# Designing a minibinder against a Mesorhizobium phospholipase D-like protein

The target is a phospholipase D-like domain-containing protein from Mesorhizobium, and the sequence used may be just one domain of it. The site takes in a helix, the loop leading into it, a second loop and the C-terminal tail.

Target sequence: MDAMTAIGKVLKEAQSRLLVVDPYLDHTILTDFAAMAAEGVKIDLLADAFAPKTIATLVPAVQRWAAQYGAKRPIEARATAPRLLHDRLIVVDDAKVWTVSQSFKDLATRSPASITVSPAEVATLKSAAYSDMWATATPL

Starting design: MEKHTKEEKEMLVKIFTRLLRTYIRIEGLNVSKEQIERGVKLIKDLVEKGFEDEEEFFRELEEILHEN

Modelled complex:
Amino acid sequence: MDAMTAIGKVLKEAQSRLLVVDPYLDHTILTDFAAMAAEGVKIDLLADAFAPKTIATLVPAVQRWAAQYGAKRPIEARATAPRLLHDRLIVVDDAKVWTVSQSFKDLATRSPASITVSPAEVATLKSAAYSDMWATATPL
Amino acid sequence: MEKHTKEEKEMLVKIFTRLLRTYIRIEGLNVSKEQIERGVKLIKDLVEKGFEDEEEFFRELEEILHEN
Repeated sequence: MDAMTAIGKVLKEAQSRLLVVDPYLDHTILTDFAAMAAEGVKIDLLADAFAPKTIATLVPAVQRWAAQYGAKRPIEARATAPRLLHDRLIVVDDAKVWTVSQSFKDLATRSPASITVSPAEVATLKSAAYSDMWATATPL
Repeated sequence: MEKHTKEEKEMLVKIFTRLLRTYIRIEGLNVSKEQIERGVKLIKDLVEKGFEDEEEFFRELEEILHEN
């Protein structure tokens, strides 16, 4: 199963919120993945300030997404202070956590990748930790 | 290769300036207004150069922020 198909299945599970965590998150999250989520699902994108080049592609892409979809596909991007993000994961509906072996920019190039559901104890801890990081991250 | 419009460059300068001020606050750095202005100039250069040399940017920024 290629990374696009696997990620698409995870994104389609969301009913209310997706939190995507990736230190090197770039525009490909929007061009190649995010439209697989259902309309109405809030898409929260968390990047790391240590990657200004990828952020520089992400920010205009978020603006174009907002202009295209408005409230039908709500979106927000934020960045943590540099070097605070060490995980690549998708939090589905503040509950289930899927880990991803590579940044989304690398998944878009057909690189081999794995996506794995986290055990419930890990998912609870990760969901809480990244909700806290999101709350204090800087809006982009 | 990838080019930003003038409007996009202005937006990116504002965003990275906001990230710089947040970094200073979180790290508890004691920096002068002049150091912040130099950091912003460095951000403007990075944006204008199309983000070609991030390693040099961070190296120069850290030197500016830790002069005191």

The binder has 68 residues and three helices. Its first helix lies against the target's site helix and tail, while its third meets the region around target Pro52. All structures and binding effects here are computed, and none comes from experiment. A script chooses the edits, always in the binder, and each mutant is built from and compared with the running best.

## 1. E8D/F16R/R18N/E54K

Binder Glu8 forms a salt bridge with target Arg64, and Phe16 rests on target Pro52 and Ile55. Binder Arg18 and Glu54 hydrogen-bond to the backbone of target Pro139 and Lys53, respectively.

Predicted affinity decreases sharply, and no reliable binding geometry emerges. Plausibly, Arg16 brings charge into a nonpolar patch, Lys54 repels target Lys53, and the shorter Asp8 and Asn18 struggle to reach their partners.

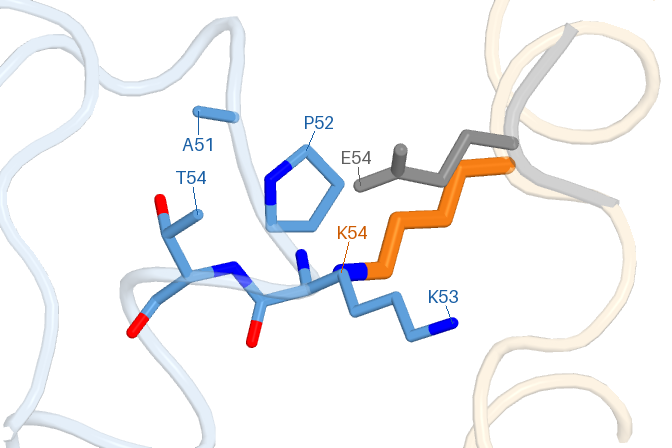
E54K, laid onto the earlier design's pose near target Ala51, Pro52 and Lys53, with the old side chain gray, the new one orange and target residues blue. Throughout, dashed lines are the polar contacts of just the one model drawn; the discussion ignores those that don't recur across predictions.

## 2. H4Y/M11Y/I26M

Binder His4 touches target Ala56, Met11 lies on target Val59 and Gln63, and Ile26 grazes target Ala81.

The calculation disfavors this mutant. Tyr4 and Tyr11 add backbone hydrogen bonds to target Ala56 and Leu140, respectively, and Met26 settles against target Ala81. However, binder Ile15 leaves target Val59 and binder Leu46 leaves target Pro52, so the larger rings may gain their contacts at the expense of central packing.

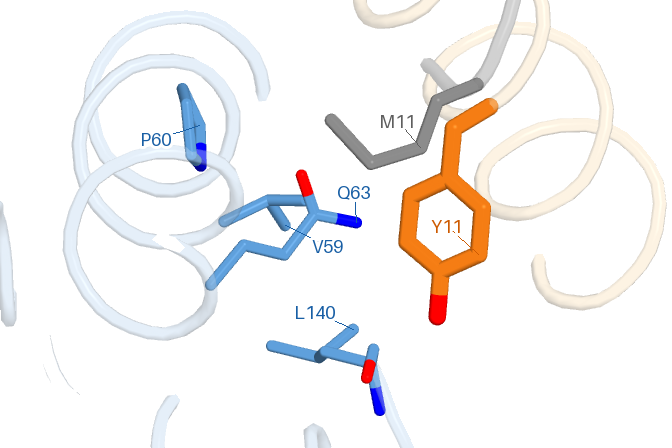
M11Y beside target Val59, Pro60, Gln63 and Leu140.

## 3. H4L/M11E/F58D

Binder His4 and Met11 sit along the target's site helix, and Phe58 covers target Phe50 and Pro52.

A large decrease in predicted affinity follows. Asp58 finds a salt bridge with target Arg83, but Leu4 makes no lasting contact and Glu11 only brushes target Gln63. Binder Arg18 and Glu54 also lose packing on target Thr138 and Pro52, respectively. The new charge pair apparently cannot repay the lost nonpolar contact.

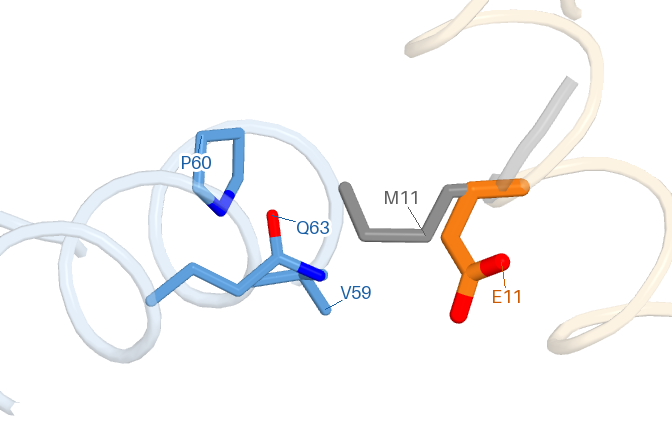
M11E with target Val59, Pro60 and Gln63.

## 4. E8L/L12W/L19F

Binder Glu8 meets target Pro60 and Arg64, Leu12 fits against target Ala56 and Val59, and Leu19 against target Ala49, Thr138 and Leu140.

This combination is strongly disfavored by the calculation, which cannot place the binder with confidence. Leu8 cannot form a salt bridge, and the aromatic rings may be too bulky for spaces that leucine fills.

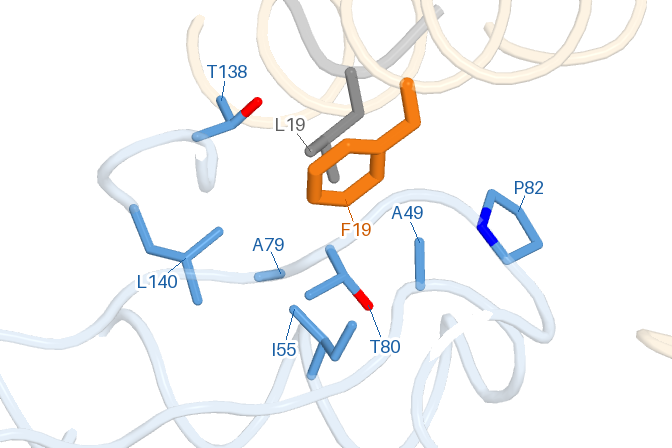
L19F among target Ala49, Ile55, Thr138 and Leu140.

## 5. E8M/F16V/F51M

Binder Glu8 pairs with target Arg64. Binder Phe16 and Phe51 both contact target Pro52, with Phe51 also reaching target Lys53 and Ala56.

Predicted affinity decreases steeply, leaving the docking uncertain. All the new side chains are hydrophobic, but the likely cost is the missing charge at position 8 together with the loss of broad rings around the target proline.

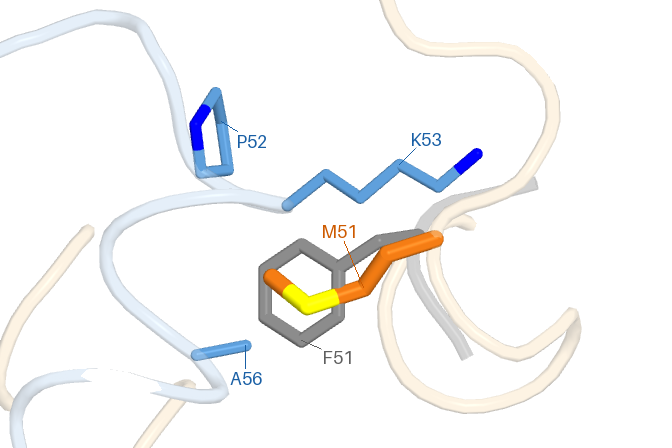
F51M next to target Pro52, Lys53 and Ala56.

## 6. L46M/E54Y/F58L

Binder Leu46, Glu54 and Phe58 all touch target Pro52, and Glu54 also bonds to the backbone of target Lys53.

The mutant is disfavored by the calculation. Leu58 still contacts target Phe50 and Pro52, and Tyr54 lies on target Pro52 and Lys53, but the hydrogen bond is gone and Met46 drifts off the target. Either loss could explain the result.

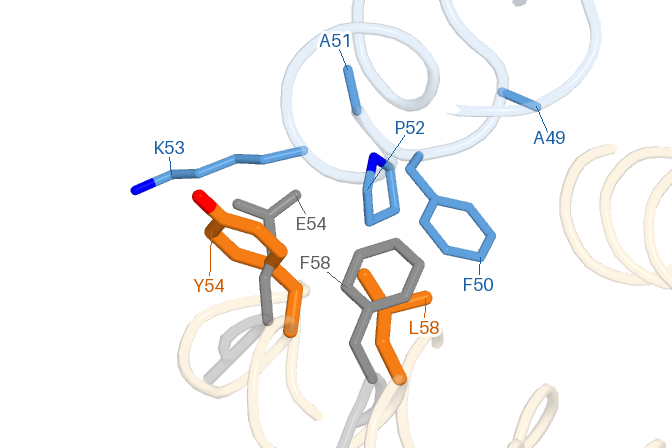
E54Y and F58L near target Phe50, Pro52 and Lys53.

## 7. L12I/Y23Q/E54M

Binder Leu12 contacts target Ala56 and Val59, Tyr23 leans on target Pro82, and Glu54 engages target Lys53.

Here predicted affinity decreases greatly, and the model settles on no clear complex. Met54 cannot replace the carboxylate's hydrogen bond, while isoleucine, which branches close to the backbone, may fit position 12 poorly. The part played by Gln23 is unclear.

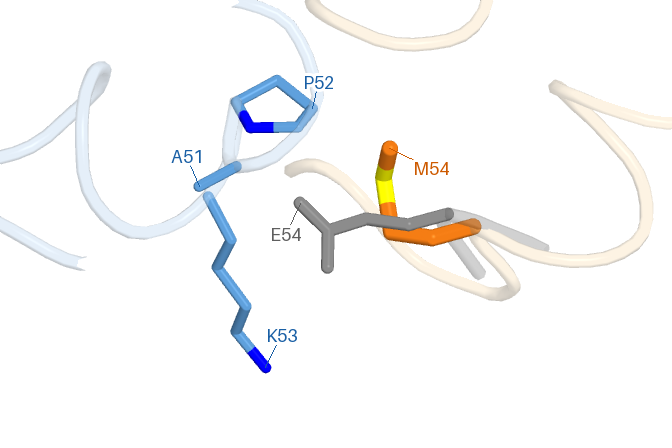
E54M beside target Ala51, Pro52 and Lys53.

## 8. I15D/L19V/F58Y

Binder Ile15 spans target Val59 and Leu140, Leu19 also meets target Leu140, and Phe58 covers target Phe50 and Pro52.

The calculation heavily disfavors these edits and yields no trustworthy placement. Burying an aspartate between hydrophobic side chains is probably costly, and Val19 may leave a gap. Tyr58 cannot be judged separately.

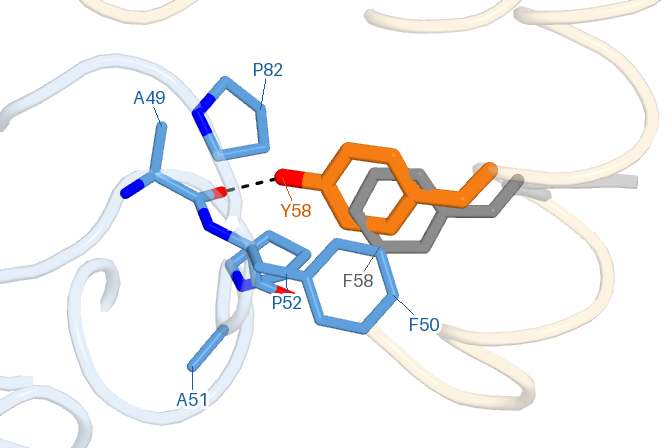
F58Y with target Ala49, Phe50, Pro52 and Pro82.

## 9. T22G/Y23R/F58N

Binder Thr22 hydrogen-bonds to target Thr138, Tyr23 rests on target Pro82, and Phe58 on target Phe50 and Pro52.

Predicted affinity increases, and this mutant becomes the running best. The binder shifts: Gly22 only skims target Thr138, Arg23 keeps the contact with target Pro82, and Asn58 touches target Phe50 and hydrogen-bonds to its backbone. Binder Leu19 and Glu54 give up packing on target Ala49 and Lys53, respectively. A neutral amide may suit the exposed loop backbone, and glycine may make room for the shift, but no edit is isolated.

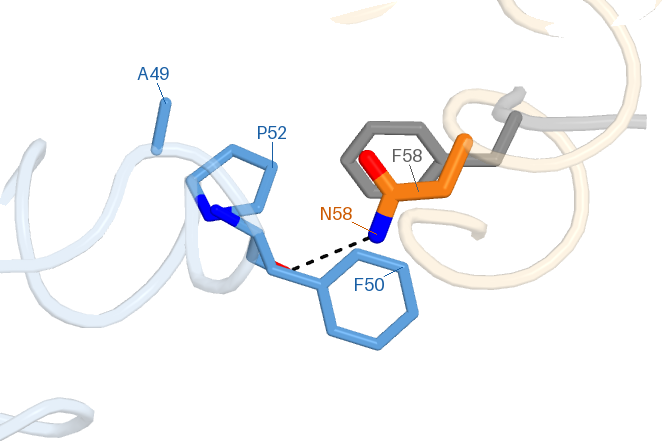
F58N near target Ala49, Phe50 and Pro52.

## 10. R18L/R23F/R25E

In the running best, binder Arg18 hydrogen-bonds to the backbone of target Pro139, Arg23 lies on target Pro82, and Arg25 bonds to target Thr138 and the backbone of target Thr136.

The result is a large decrease in predicted affinity. Phe23 still meets target Pro82, but Leu18 hardly reaches target Thr138 and Glu25 disengages. The binder moves, gaining contacts through its His4, Leu12 and Leu19, yet these apparently do not replace the arginines' hold on the target's tail.

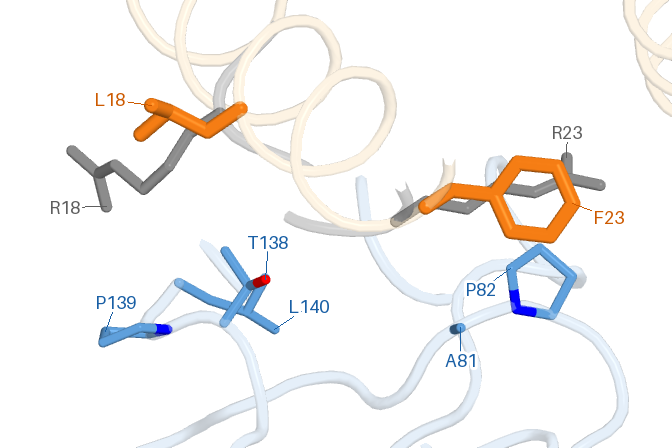
R23F and R18L with target Pro82, Thr138 and Pro139.

## 11. E2P/L46F/E60Q

Binder Leu46 touches target Pro52, whereas Glu2 and Glu60 have no persistent target partner.

The calculation favors this mutant, so its edits join the running best. Phe46 sits on target Pro52, binder Pro2 grazes target Thr57, and Gln60 stays clear of the interface. An aromatic face may cover the proline better than leucine does, though the contacts change too little to settle the cause.

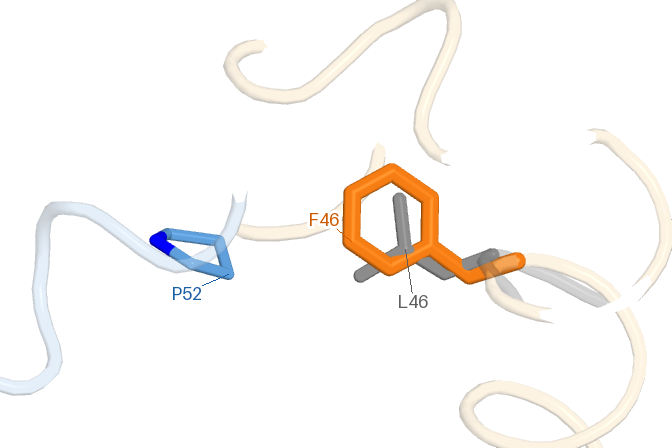
L46F against target Pro52.

## 12. L12I/I15M/L19R

Binder Leu12, Ile15 and Leu19 form a hydrophobic stripe running from target Ala56 and Val59 to target Thr138 and Leu140.

Predicted affinity decreases markedly, with no dependable binding mode. Arg19 is the chief suspect because it puts a long, charged side chain into this stripe, although Ile12 and Met15 also alter its shape.

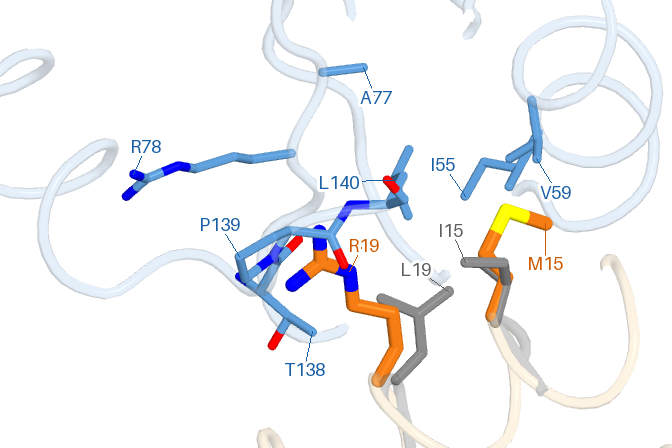
L19R and I15M, laid onto the earlier design's pose, near target Val59, Thr138 and Leu140.

## 13. L19A/G22R/E54D

Binder Leu19 contacts target Thr138 and Leu140, and Gly22 lies close to target Thr138. Binder Glu54 now packs along target Ala51, Pro52 and Lys53, keeping its backbone hydrogen bond.

These edits are strongly disfavored by the calculation, and the binder's position is unresolved. Ala19 may leave a cavity, Arg22 may crowd the target's tail, and Asp54 retains the charge but perhaps lacks the reach.

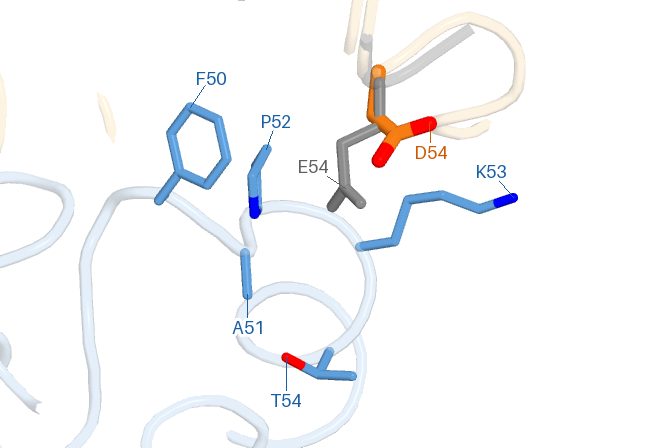
E54D, laid onto the earlier design's pose, beside target Ala51, Pro52 and Lys53.

## 14. L19I/R25D/E54K

Binder Leu19 rests on target Thr138 and Leu140, Arg25 now only brushes target Thr136 and Thr138, and Glu54 bonds to the backbone of target Lys53.

Predicted affinity decreases substantially, and no convincing complex forms. As in mutant 1, Lys54 places a positive charge beside target Lys53. Asp25 may also be unwelcome near the carbonyls of the target's tail.

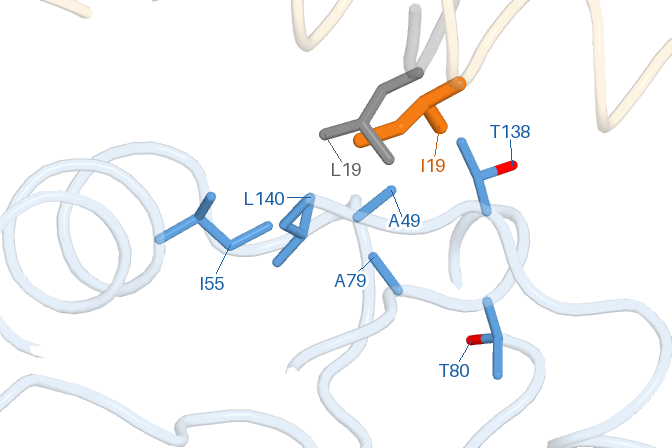
L19I with target Ala49, Ile55, Thr138 and Leu140.

## 15. L19I/R25N/E54P

The same binder residues change: Leu19 and Arg25 at the target's tail, and Glu54 beside target Lys53.

The calculation disfavors the mutant, though less severely than mutant 14. Ile19 keeps the contacts with target Thr138 and Leu140, and binder Glu8 regains packing on target Pro60. Asn25 loses touch, and Pro54 meets target Pro52 and Lys53 without the hydrogen bond. Since both mutants carry Ile19, the gap between them points to the charge reversals at positions 25 and 54, singly or together.

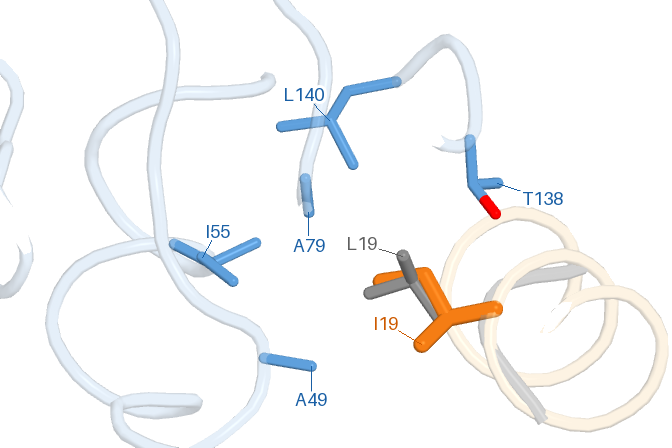
L19I near target Ala49, Ala79, Thr138 and Leu140.

## 16. H4S/F16M/R18W

Binder His4 now hydrogen-bonds to the backbone of target Ala56, Phe16 covers target Pro52 and Ile55, and Arg18 holds the backbone of target Pro139.

The decrease in predicted affinity is large, and the docking becomes unreliable. Ser4 may be too short, Met16 lacks a flat ring, and Trp18 is unlikely to reproduce arginine's flexible reach to a carbonyl.

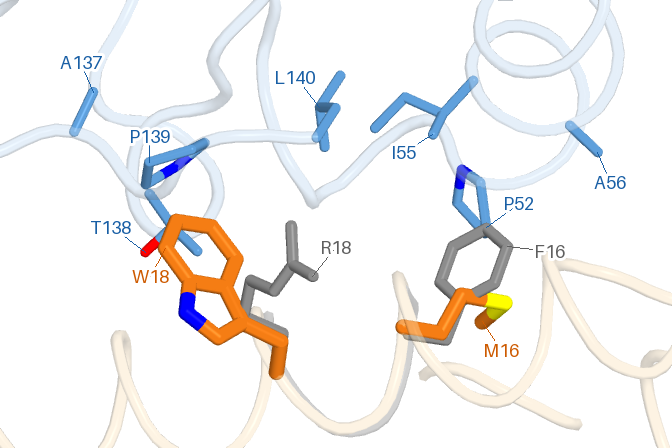
R18W and F16M, laid onto the earlier design's pose, with target Pro52, Ile55, Thr138 and Pro139.

## 17. E8D/L12F/R18S/G22M

Binder Glu8 pairs with target Arg64, Leu12 sits on target Ala56 and Val59, and Arg18 and Gly22 face target Thr138.

The calculation strongly disfavors this set and finds no secure orientation. Shortening positions 8 and 18 probably weakens their polar links, while enlarging positions 12 and 22 may push the helix off the target.

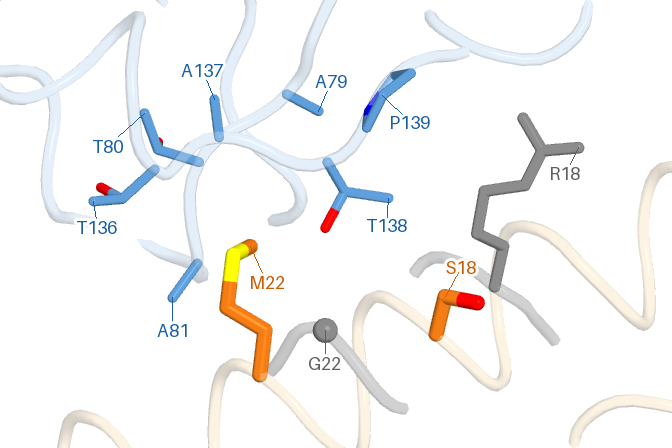
G22M and R18S near target Thr136, Thr138 and Pro139.

## 18. I26K/E27Y/V31P/F57Y

Binder Ile26 lightly touches target Ala81, Thr136 and Thr138, and Glu27 skims target Ala81 and Pro82. Binder Val31 has no regular partner, and Phe57 contacts target Pro52.

Predicted affinity increases, and the edits enter the running best. Lys26 and Tyr27 both pack against target Ala81 and Leu84, with Tyr27 also bonding to the backbone of target Pro82. Tyr57 stays on target Pro52, and Pro31 remains off the interface. Elsewhere, binder Glu8 packs on target Pro60, and binder Glu62 gains a salt bridge with target Arg83. Fuller coverage of this target loop is a likely reason, though the credit cannot be divided.

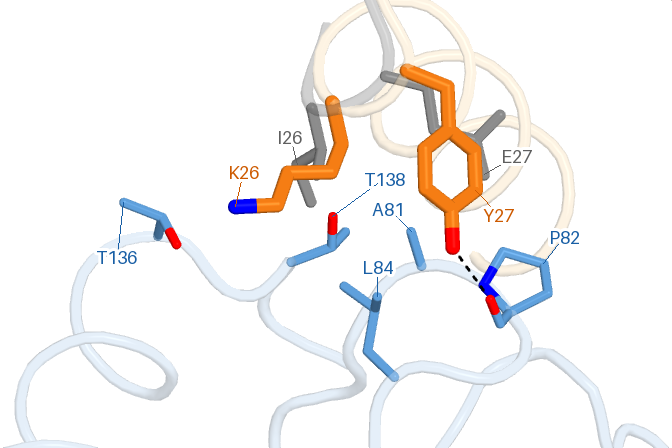
I26K and E27Y with target Ala81, Pro82 and Leu84.

## What the predictions favor at this site

The best design overall is mutant 18, which combines T22G/Y23R/F58N, E2P/L46F/E60Q and I26K/E27Y/V31P/F57Y. Its predicted affinity is far higher than that of the starting design, and its interface is modelled with confidence.

Final design: MPKHTKEEKEMLVKIFTRLLRGRIRKYGLNPSKEQIERGVKLIKDFVEKGFEDEEEYNRQLEEILHEN

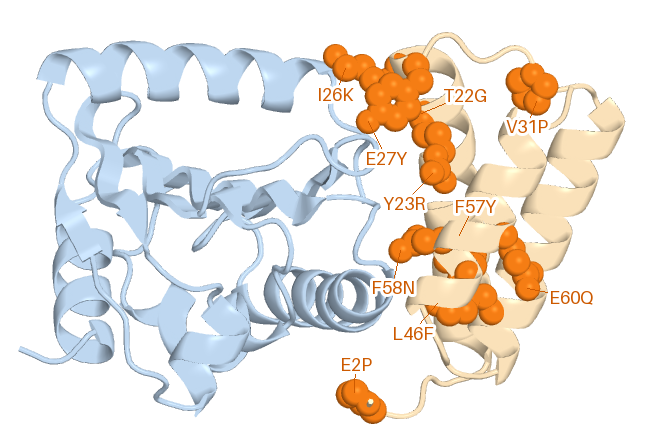
The whole final complex, with the target pale blue, the binder pale orange and side chains that differ from the start as orange spheres.

Because every mutant bundles several edits, these preferences are inferences. The predictions favor an aliphatic stripe of binder Met11, Leu12, Ile15 and Leu19 across target Ala56, Val59 and Leu140. They also favor aromatic rings around target Pro52, supplied by binder Phe16, Phe46 and Tyr57, with Phe51 nearby on target Ala56.

Around that core, the preferred polar residues are binder Glu8 for target Arg64, and binder His4, Arg18, Glu54 and Asn58 for the backbone of target Ala56, Pro139, Lys53 and Phe50, respectively. The favored designs with added coverage of the target loop from Ala81 to Leu84 draw on long or aromatic binder side chains, ending with Arg23, Lys26 and Tyr27, plus Glu62 opposite target Arg83. Binder position 22 appears best kept small.

The calculations argue against putting charge or extra bulk into the stripe, shrinking binder Phe16 or Leu19, replacing binder Glu8, Arg18 or Glu54, and adding contacts at the rim if they loosen the central packing.